# Reshaping a minibinder against a transposase

Our target is a transposase from the Terrabacteria group, or possibly a single domain of one. Transposases are the enzymes that move mobile DNA from one place to another.

The site is made mostly of loops. One offers a hydrophobic patch flanked by acidic residues, and another, just past the end of a helix, mixes prolines with polar side chains.

Here is the target: MREPYTQLYVHLVWATWDRLPFITPDIEPRIYAAIAQKCRDLKCVPIAIGGIEEHIHLLTRFHTTVPIATLAKEVKGSSSHLVTHEIAPSQPFKWQGAYGAFTIRKSEVPKVKAYIENQKQHHAEHSLEPEFEEVFEQDESGD

And here is our starting minibinder, 75 residues long: QRRVYSKDELGRLMRQVNRAIEARHREAARRGDSGEPEYAANKARLAAIIRSFIETGGDSSRMADQLLAFLRELQ

Computed backbone of the complex, before any changes:
């Protein structure tokens, strides 16, 4: 069966519980690697991953067979599992339940990629794009 | 105190510290002060406590002592 022609890109953003700075420099690369690998397992093509100690941005091309909610759940779940079972089992690492998701046009991919790859500098300089930093806080019970 | 703290107890202490940092930053803004150097330093200190916990193999008593001392300084 022939694959459809698609140019489907999503920008996901999510934060640690209470925006605690759990993503320290020592563990950040492993967290990002787990996210990227889960994207590939789901037939997605990760383009950029970035953030600071309290949140993550992911830009990925996504596959027509994977709902965005499933992608978000899987990348959050895989990275949380890695931290709590391999990296820092005693640490109370937890993601918040909510996430932000924004569709991205192919022509805007380079701009969003650059924004994500420079997250630490953007936060240090207060040069953020507010619409890309919105994550609605849902009930903390995980409804 | 030399007790062992659960993950949930450490999480609540970290949240208390984090919210105290945020409250202090809002207070600076109400005074017309940016407060950004202090805010950045406080967030970095909290991150350093979390990093030290990982590096020392999860000493919950030490982490709790650090968080409580930091909380007292913020209040």

The binder's first helix lies against the target's W17, D18, L20, F22 and P92. Its second helix covers the target's P21 and continues toward T24, A88 and Q91. Each trial edits the running best and is compared with it. All the structures and binding effects we discuss are computed predictions, not laboratory findings.

## The loop around the target's D18 and T24

Trial 1 makes two edits, N18→Y in the first helix and R51→Y in the second, and the pair is predicted to destabilize the complex severely. In the starting design, the binder's N18 hydrogen-bonds to the backbone of the target's D18 and rests on L20, while the binder's R51 lies against the target's T24. With the tyrosines, the binder cannot be placed reliably, so we have no new contacts to read. A ring may not fit where the small amide sits, but we cannot separate the two edits. We keep the starting design.

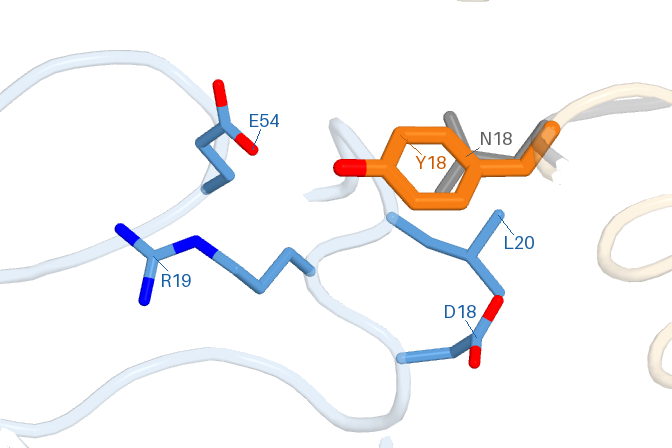
The N18→Y variant is laid onto the earlier design's pose, with the old side chain in gray, the new one in orange, and the target's D18, R19, L20 and E54 in blue. Only one of the repeated predictions is pictured each time, with dashes for its possible hydrogen bonds; some don't hold up in repeat predictions, and the text doesn't count them.

## Beside the target's Q91 and P92

In trial 2 the edit is I54→T, in the second helix, and it comes out ahead in the prediction. The isoleucine sits against the target's I27, A88 and Q91, whereas the threonine only grazes D26, I87, A88 and Q91. Lighter contact hardly explains a gain, though this partly polar edge may prefer a side chain with a hydroxyl to a purely hydrophobic one. We carry T54 forward.

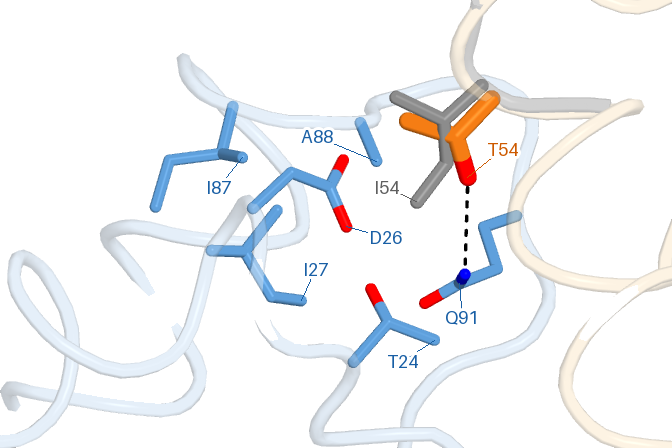
I54→T is shown with the target's D26, I27, I87, A88 and Q91.

Trial 3, G11→L in the first helix, is predicted to leave binding about where it is. Glycine scarcely reaches the target, and leucine settles against its W17, F22 and P92. The binder's L10 and F53 also pick up the target's P92, while the binder's E36 stops leaning on the target's H126. Perhaps these changes cancel; notice that added hydrophobic contact does not guarantee progress. The running best keeps G11.

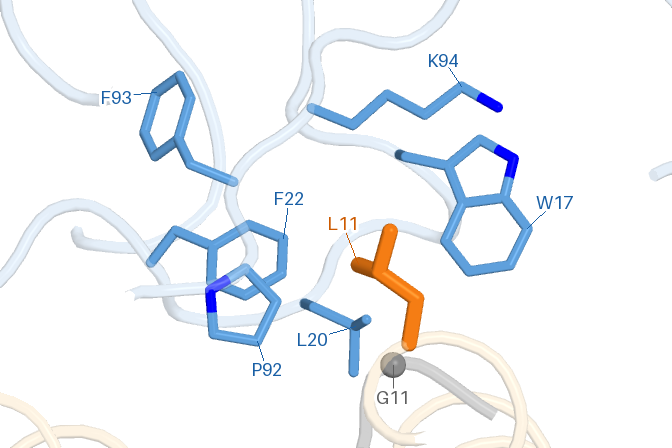
G11→L appears beside the target's W17, L20, F22 and P92.

## The target's prolines, P21 and P89

Trial 4 takes us to the second helix with L46→F, which is predicted to impair binding badly. Leucine rests on the target's P21. Phenylalanine touches both L20 and P21, but farther along the helix the binder's R51 loses contact with the target's D26. My reading is that the ring is too bulky here and shifts how the helix sits. L46 stays.

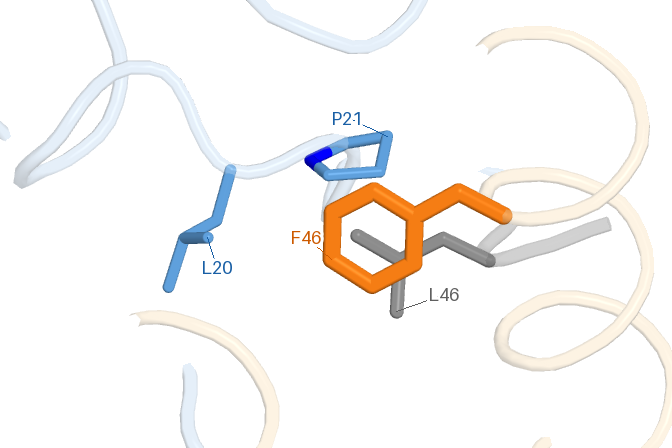
L46→F is seen against the target's L20 and P21.

Trial 5 combines K7→V in the first helix with E36→G in the second, and comes out behind in the prediction. The lysine hydrogen-bonds to the backbone of the target's P89 and lies along S90 and P92. Valine keeps the packing but has no side-chain donor. The glutamate touches and hydrogen-bonds to the target's H126, and glycine gives that up, besides being a poor helix former. Either loss could matter, and neither edit is kept.

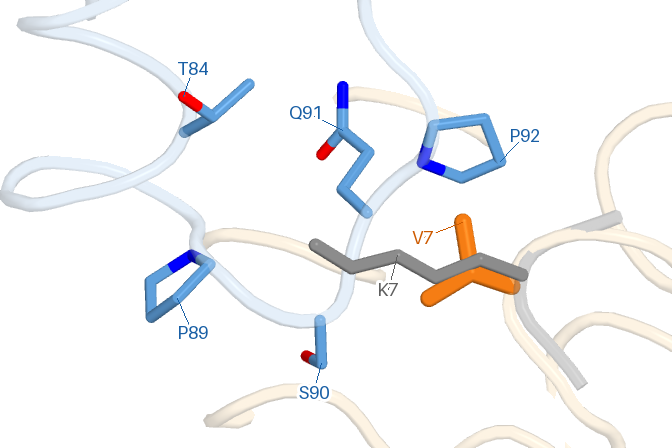
K7→V is drawn with the target's P89, S90 and P92.

## The flanks of the hydrophobic patch

With trial 6, R15→N in the first helix, binding is predicted to diminish sharply. The arginine stretches across the target's W17 and D18 and forms a salt bridge with D143 in its acidic tail. Asparagine still touches W17 and hydrogen-bonds to D18, and the binder's F53 gains contact with the target's P92, but the salt bridge is gone. A short, neutral amide seems a poor substitute for reach and positive charge here. We retain R15.

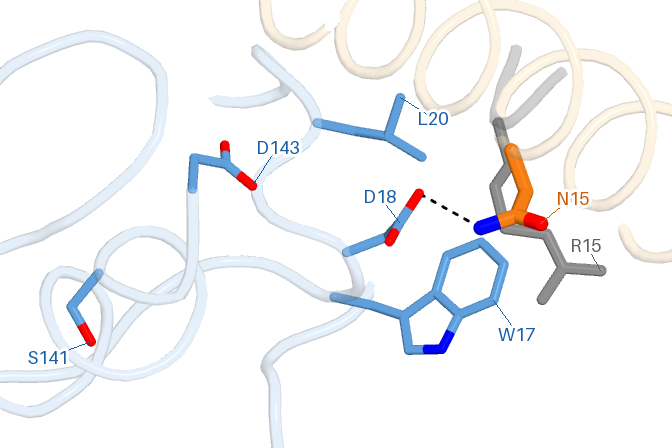
R15→N is shown near the target's W17, D18 and D143.

Trial 7 is T54→Y, and it is predicted to be harmless, with no clear benefit. Where threonine makes only glancing contact, tyrosine lies against the target's T24, I27, A88 and Q91, and hydrogen-bonds to Q91 and the backbone of F22. Elsewhere, the binder's K7 loses its bond to the target's P89, and the binder's E36 its packing against the target's H126, which may offset the gains. So there appears to be room for a large side chain here, but we stay with T54.

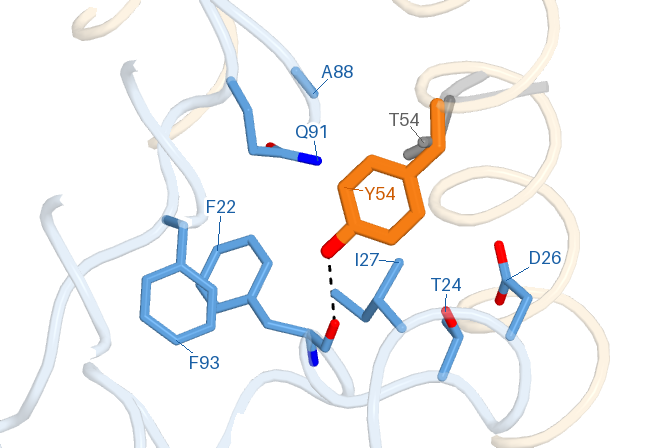
T54→Y sits among the target's F22, T24, I27, A88 and Q91.

In trial 8, R51→L is predicted to impair binding. Both side chains lie against the target's T24 and D26, and the edit even removes a close approach of like charges between the binder's E55 and the target's D26. The contacts therefore don't account for the result. Possibly a wholly nonpolar side chain is a poor neighbor for threonine and aspartate. The running best is unchanged.

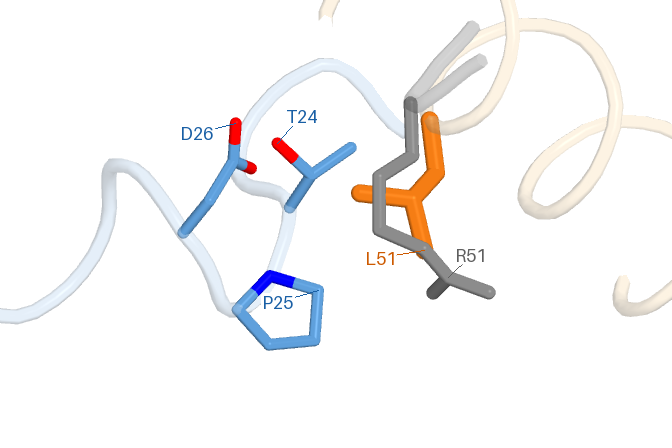
R51→L is pictured with the target's T24, P25 and D26.

Trial 9 pairs E36→N with R51→N, and together they are predicted to destabilize the complex. Unlike the glutamate, the binder's N36 has no lasting hold on the target's H126. The binder's N51 still reaches the target's T24, but no longer D26. Both replacements may simply be too short, although we can't say how the cost divides. Both are dropped.

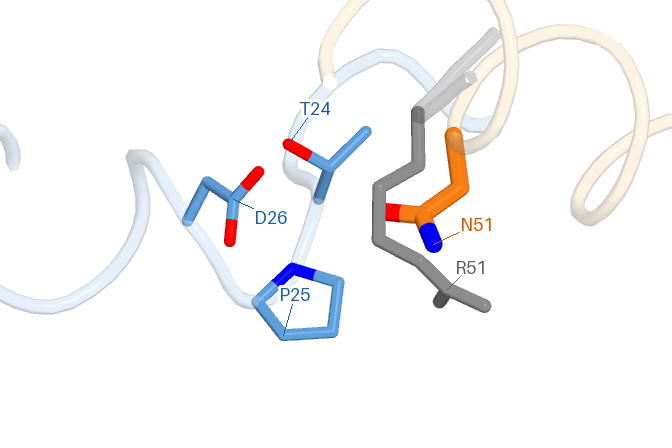
R51→N faces the target's T24, P25 and D26.

## The surfaces at the target's P89 and P21

Trial 10 makes the single edit K7→I, which is predicted to be very harmful. Like valine, isoleucine keeps contact with the target's S90 and P92 and loses the hydrogen bond to the P89 backbone. The binder's R51 also comes away from the target's T24 and D26, and the binder's E55 moves off that same aspartate. Both replacements of the lysine suggest that its bond helps seat the binder, though it is unclear why this variant fares worse than the double edit in trial 5. K7 remains.

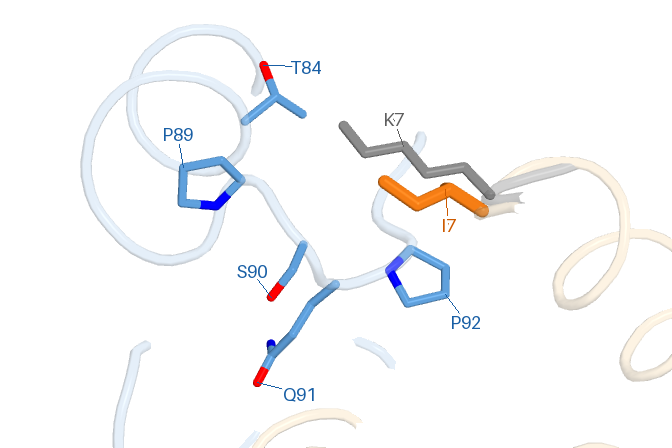
K7→I is shown alongside the target's P89, S90 and P92.

Trial 11, L46→Y, comes out far behind in the prediction. We start from leucine resting on the target's P21 and end without a trustworthy arrangement of the two proteins. Taken with the phenylalanine result, this suggests that the space over that proline suits leucine and cannot comfortably take an aromatic ring. We keep L46.

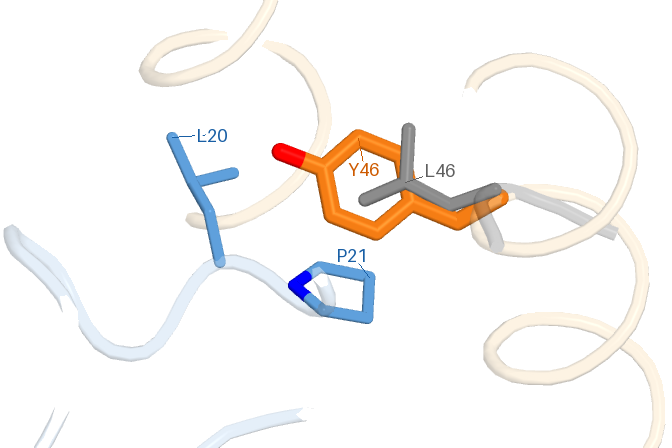
The L46→Y variant is laid onto the earlier design's pose, next to the target's L20 and P21.

## From the target's D18 across to Q91

In trial 12 we have E22→R, in the first helix, and it is predicted to boost binding. The glutamate has no consistent partner on the target. Arginine forms a salt bridge with the target's D18 and hydrogen-bonds to its backbone. The binder's R15 gains a salt bridge to that aspartate too, and the binder's K43 gains a hydrogen bond to the backbone of the target's R19. Turning a negative charge positive near an acidic residue plausibly tightens the whole network. R22 joins the running best.

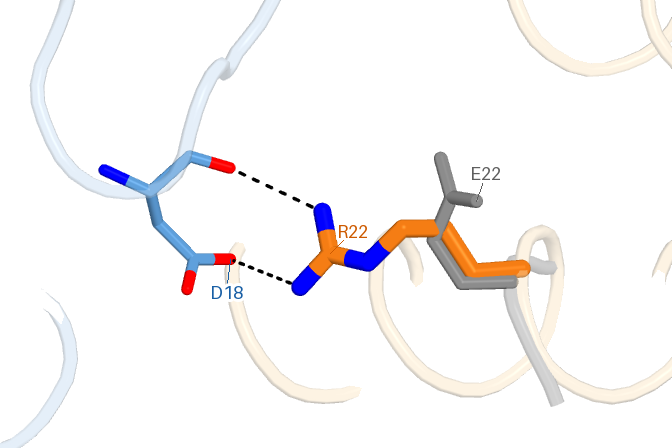
E22→R is drawn with the target's D18.

Trial 13 brings M14→L in the first helix and R51→Q in the second, a combination predicted to stabilize the complex. Leucine covers the same target residues as methionine, L20, F22 and P92, and glutamine keeps arginine's contacts with the target's T24 and D26. The binder's K7 slips off the target's P92. Little in these contacts explains the gain. Leucine may fill the patch with less flexibility to lose, and glutamine is polar and longer than asparagine, but neither edit is tested alone. Both go forward.

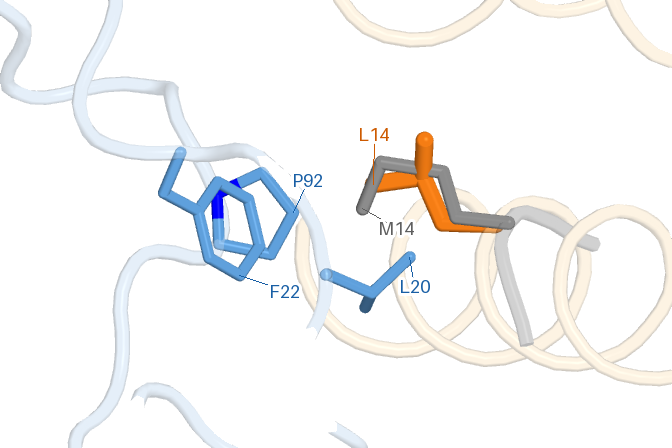
M14→L appears against the target's L20, F22 and P92.

Trial 14 applies L14→V and T54→R, and binding is predicted to diminish greatly. Valine holds on to the target's L20 but loses F22 and P92. The binder's T54 by now hydrogen-bonds to the target's Q91; arginine keeps that bond, adds one to T24, forms a salt bridge with D26, and lies against I27, A88 and Q91. The binder's K7 also regains the target's P92, and the backbone of the binder's I50 bonds to the target's Q91. I suspect that uncovering the hydrophobic patch outweighs all this, although the arginine could carry its own cost. We take neither edit.

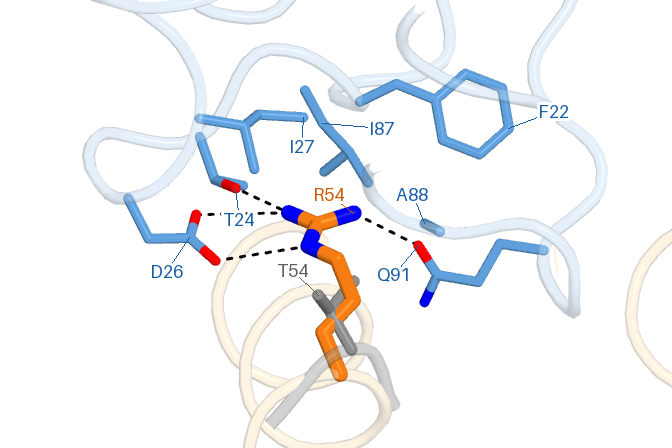
T54→R is shown among the target's T24, D26, I27, A88 and Q91.

Trial 15, I50→Y in the second helix, comes out about level in the prediction. Tyrosine keeps isoleucine's contacts with the target's P21, F22 and T24, reaches P92, and hydrogen-bonds to Q91. Meanwhile, the binder's L14 loses the target's F22, its R15 loses the salt bridge to the target's D18, and its K43 loses the bond to the target's R19. It looks like an even trade, and I50 stays.

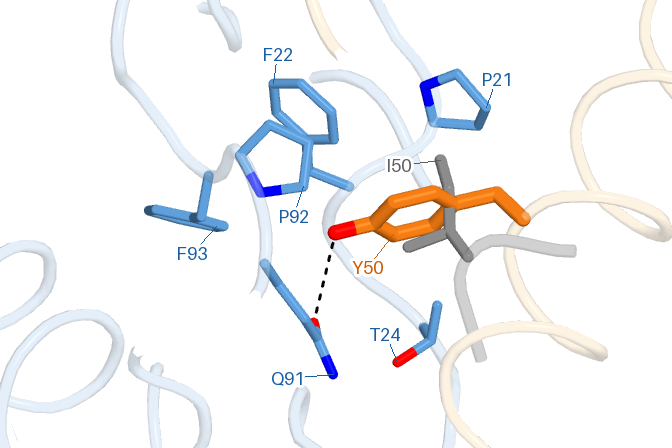
I50→Y is seen with the target's P21, F22, T24, Q91 and P92.

## The binder's third helix and the interface as a whole

In trial 16, L68→Q in the third helix is predicted to make little difference. Neither side chain has any sustained contact with the target, which probably explains why the change in polarity goes unnoticed. We leave L68 in place.

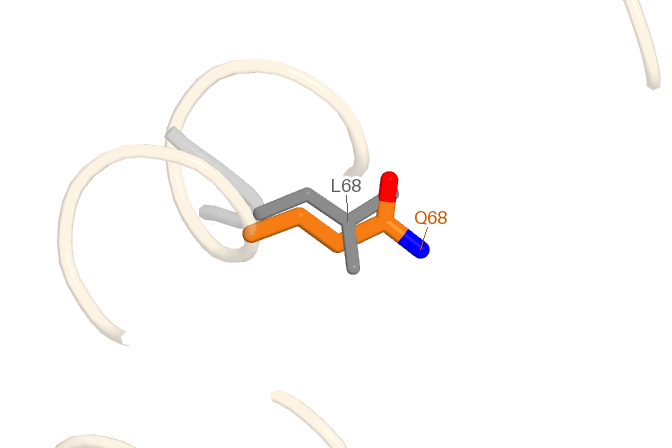
L68→Q is shown with no target residue near enough to draw.

The best design overall is therefore the one from trial 13, carrying M14→L, E22→R, R51→Q and I54→T. It comes out far ahead of the start in the prediction, and its interface is modelled with confidence.

Here is its sequence: QRRVYSKDELGRLLRQVNRAIRARHREAARRGDSGEPEYAANKARLAAIIQSFTETGGDSSRMADQLLAFLRELQ

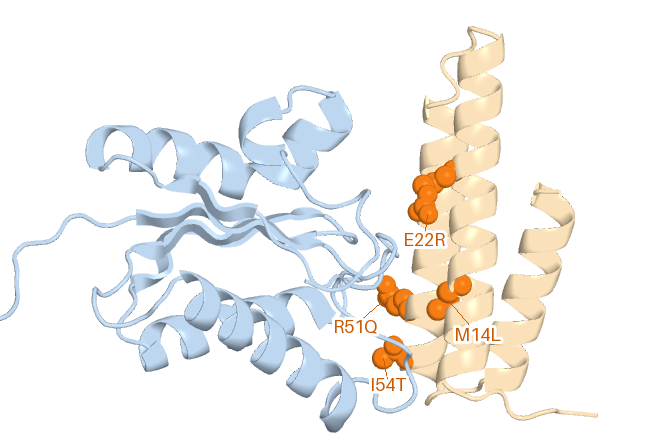
The whole final complex has the target in pale blue and the binder in pale orange, with side chains that differ from the start as orange spheres.

## What this target wants from a binder

At the center, the predictions favor medium-sized hydrophobic side chains. The binder's L14 covers the target's L20, F22 and P92, while the binder's L46, A47 and I50 gather around the target's P21. Aromatic rings at binder position 46 are strongly disfavored, and valine at 14 is suspect, though it is only tried with another edit.

Around the target's D18 and acidic tail, the predictions favor long, positive side chains: the binder's R15, R19 and R22, with its N18 supplying hydrogen bonds. Avoid trading that R15 for a short, neutral amide.

At the edges, they favor polar residues. The binder's K7 bonds to the target's P89 backbone, its Q51 lies over the target's T24 and D26, and its T54 bonds to the target's Q91. Branched hydrophobic residues fare worse at each of these positions. And extra contact alone is not enough: leucine at binder position 11 and tyrosine at 50 or 54 each touch more of the target, give something up elsewhere, and leave predicted binding about the same.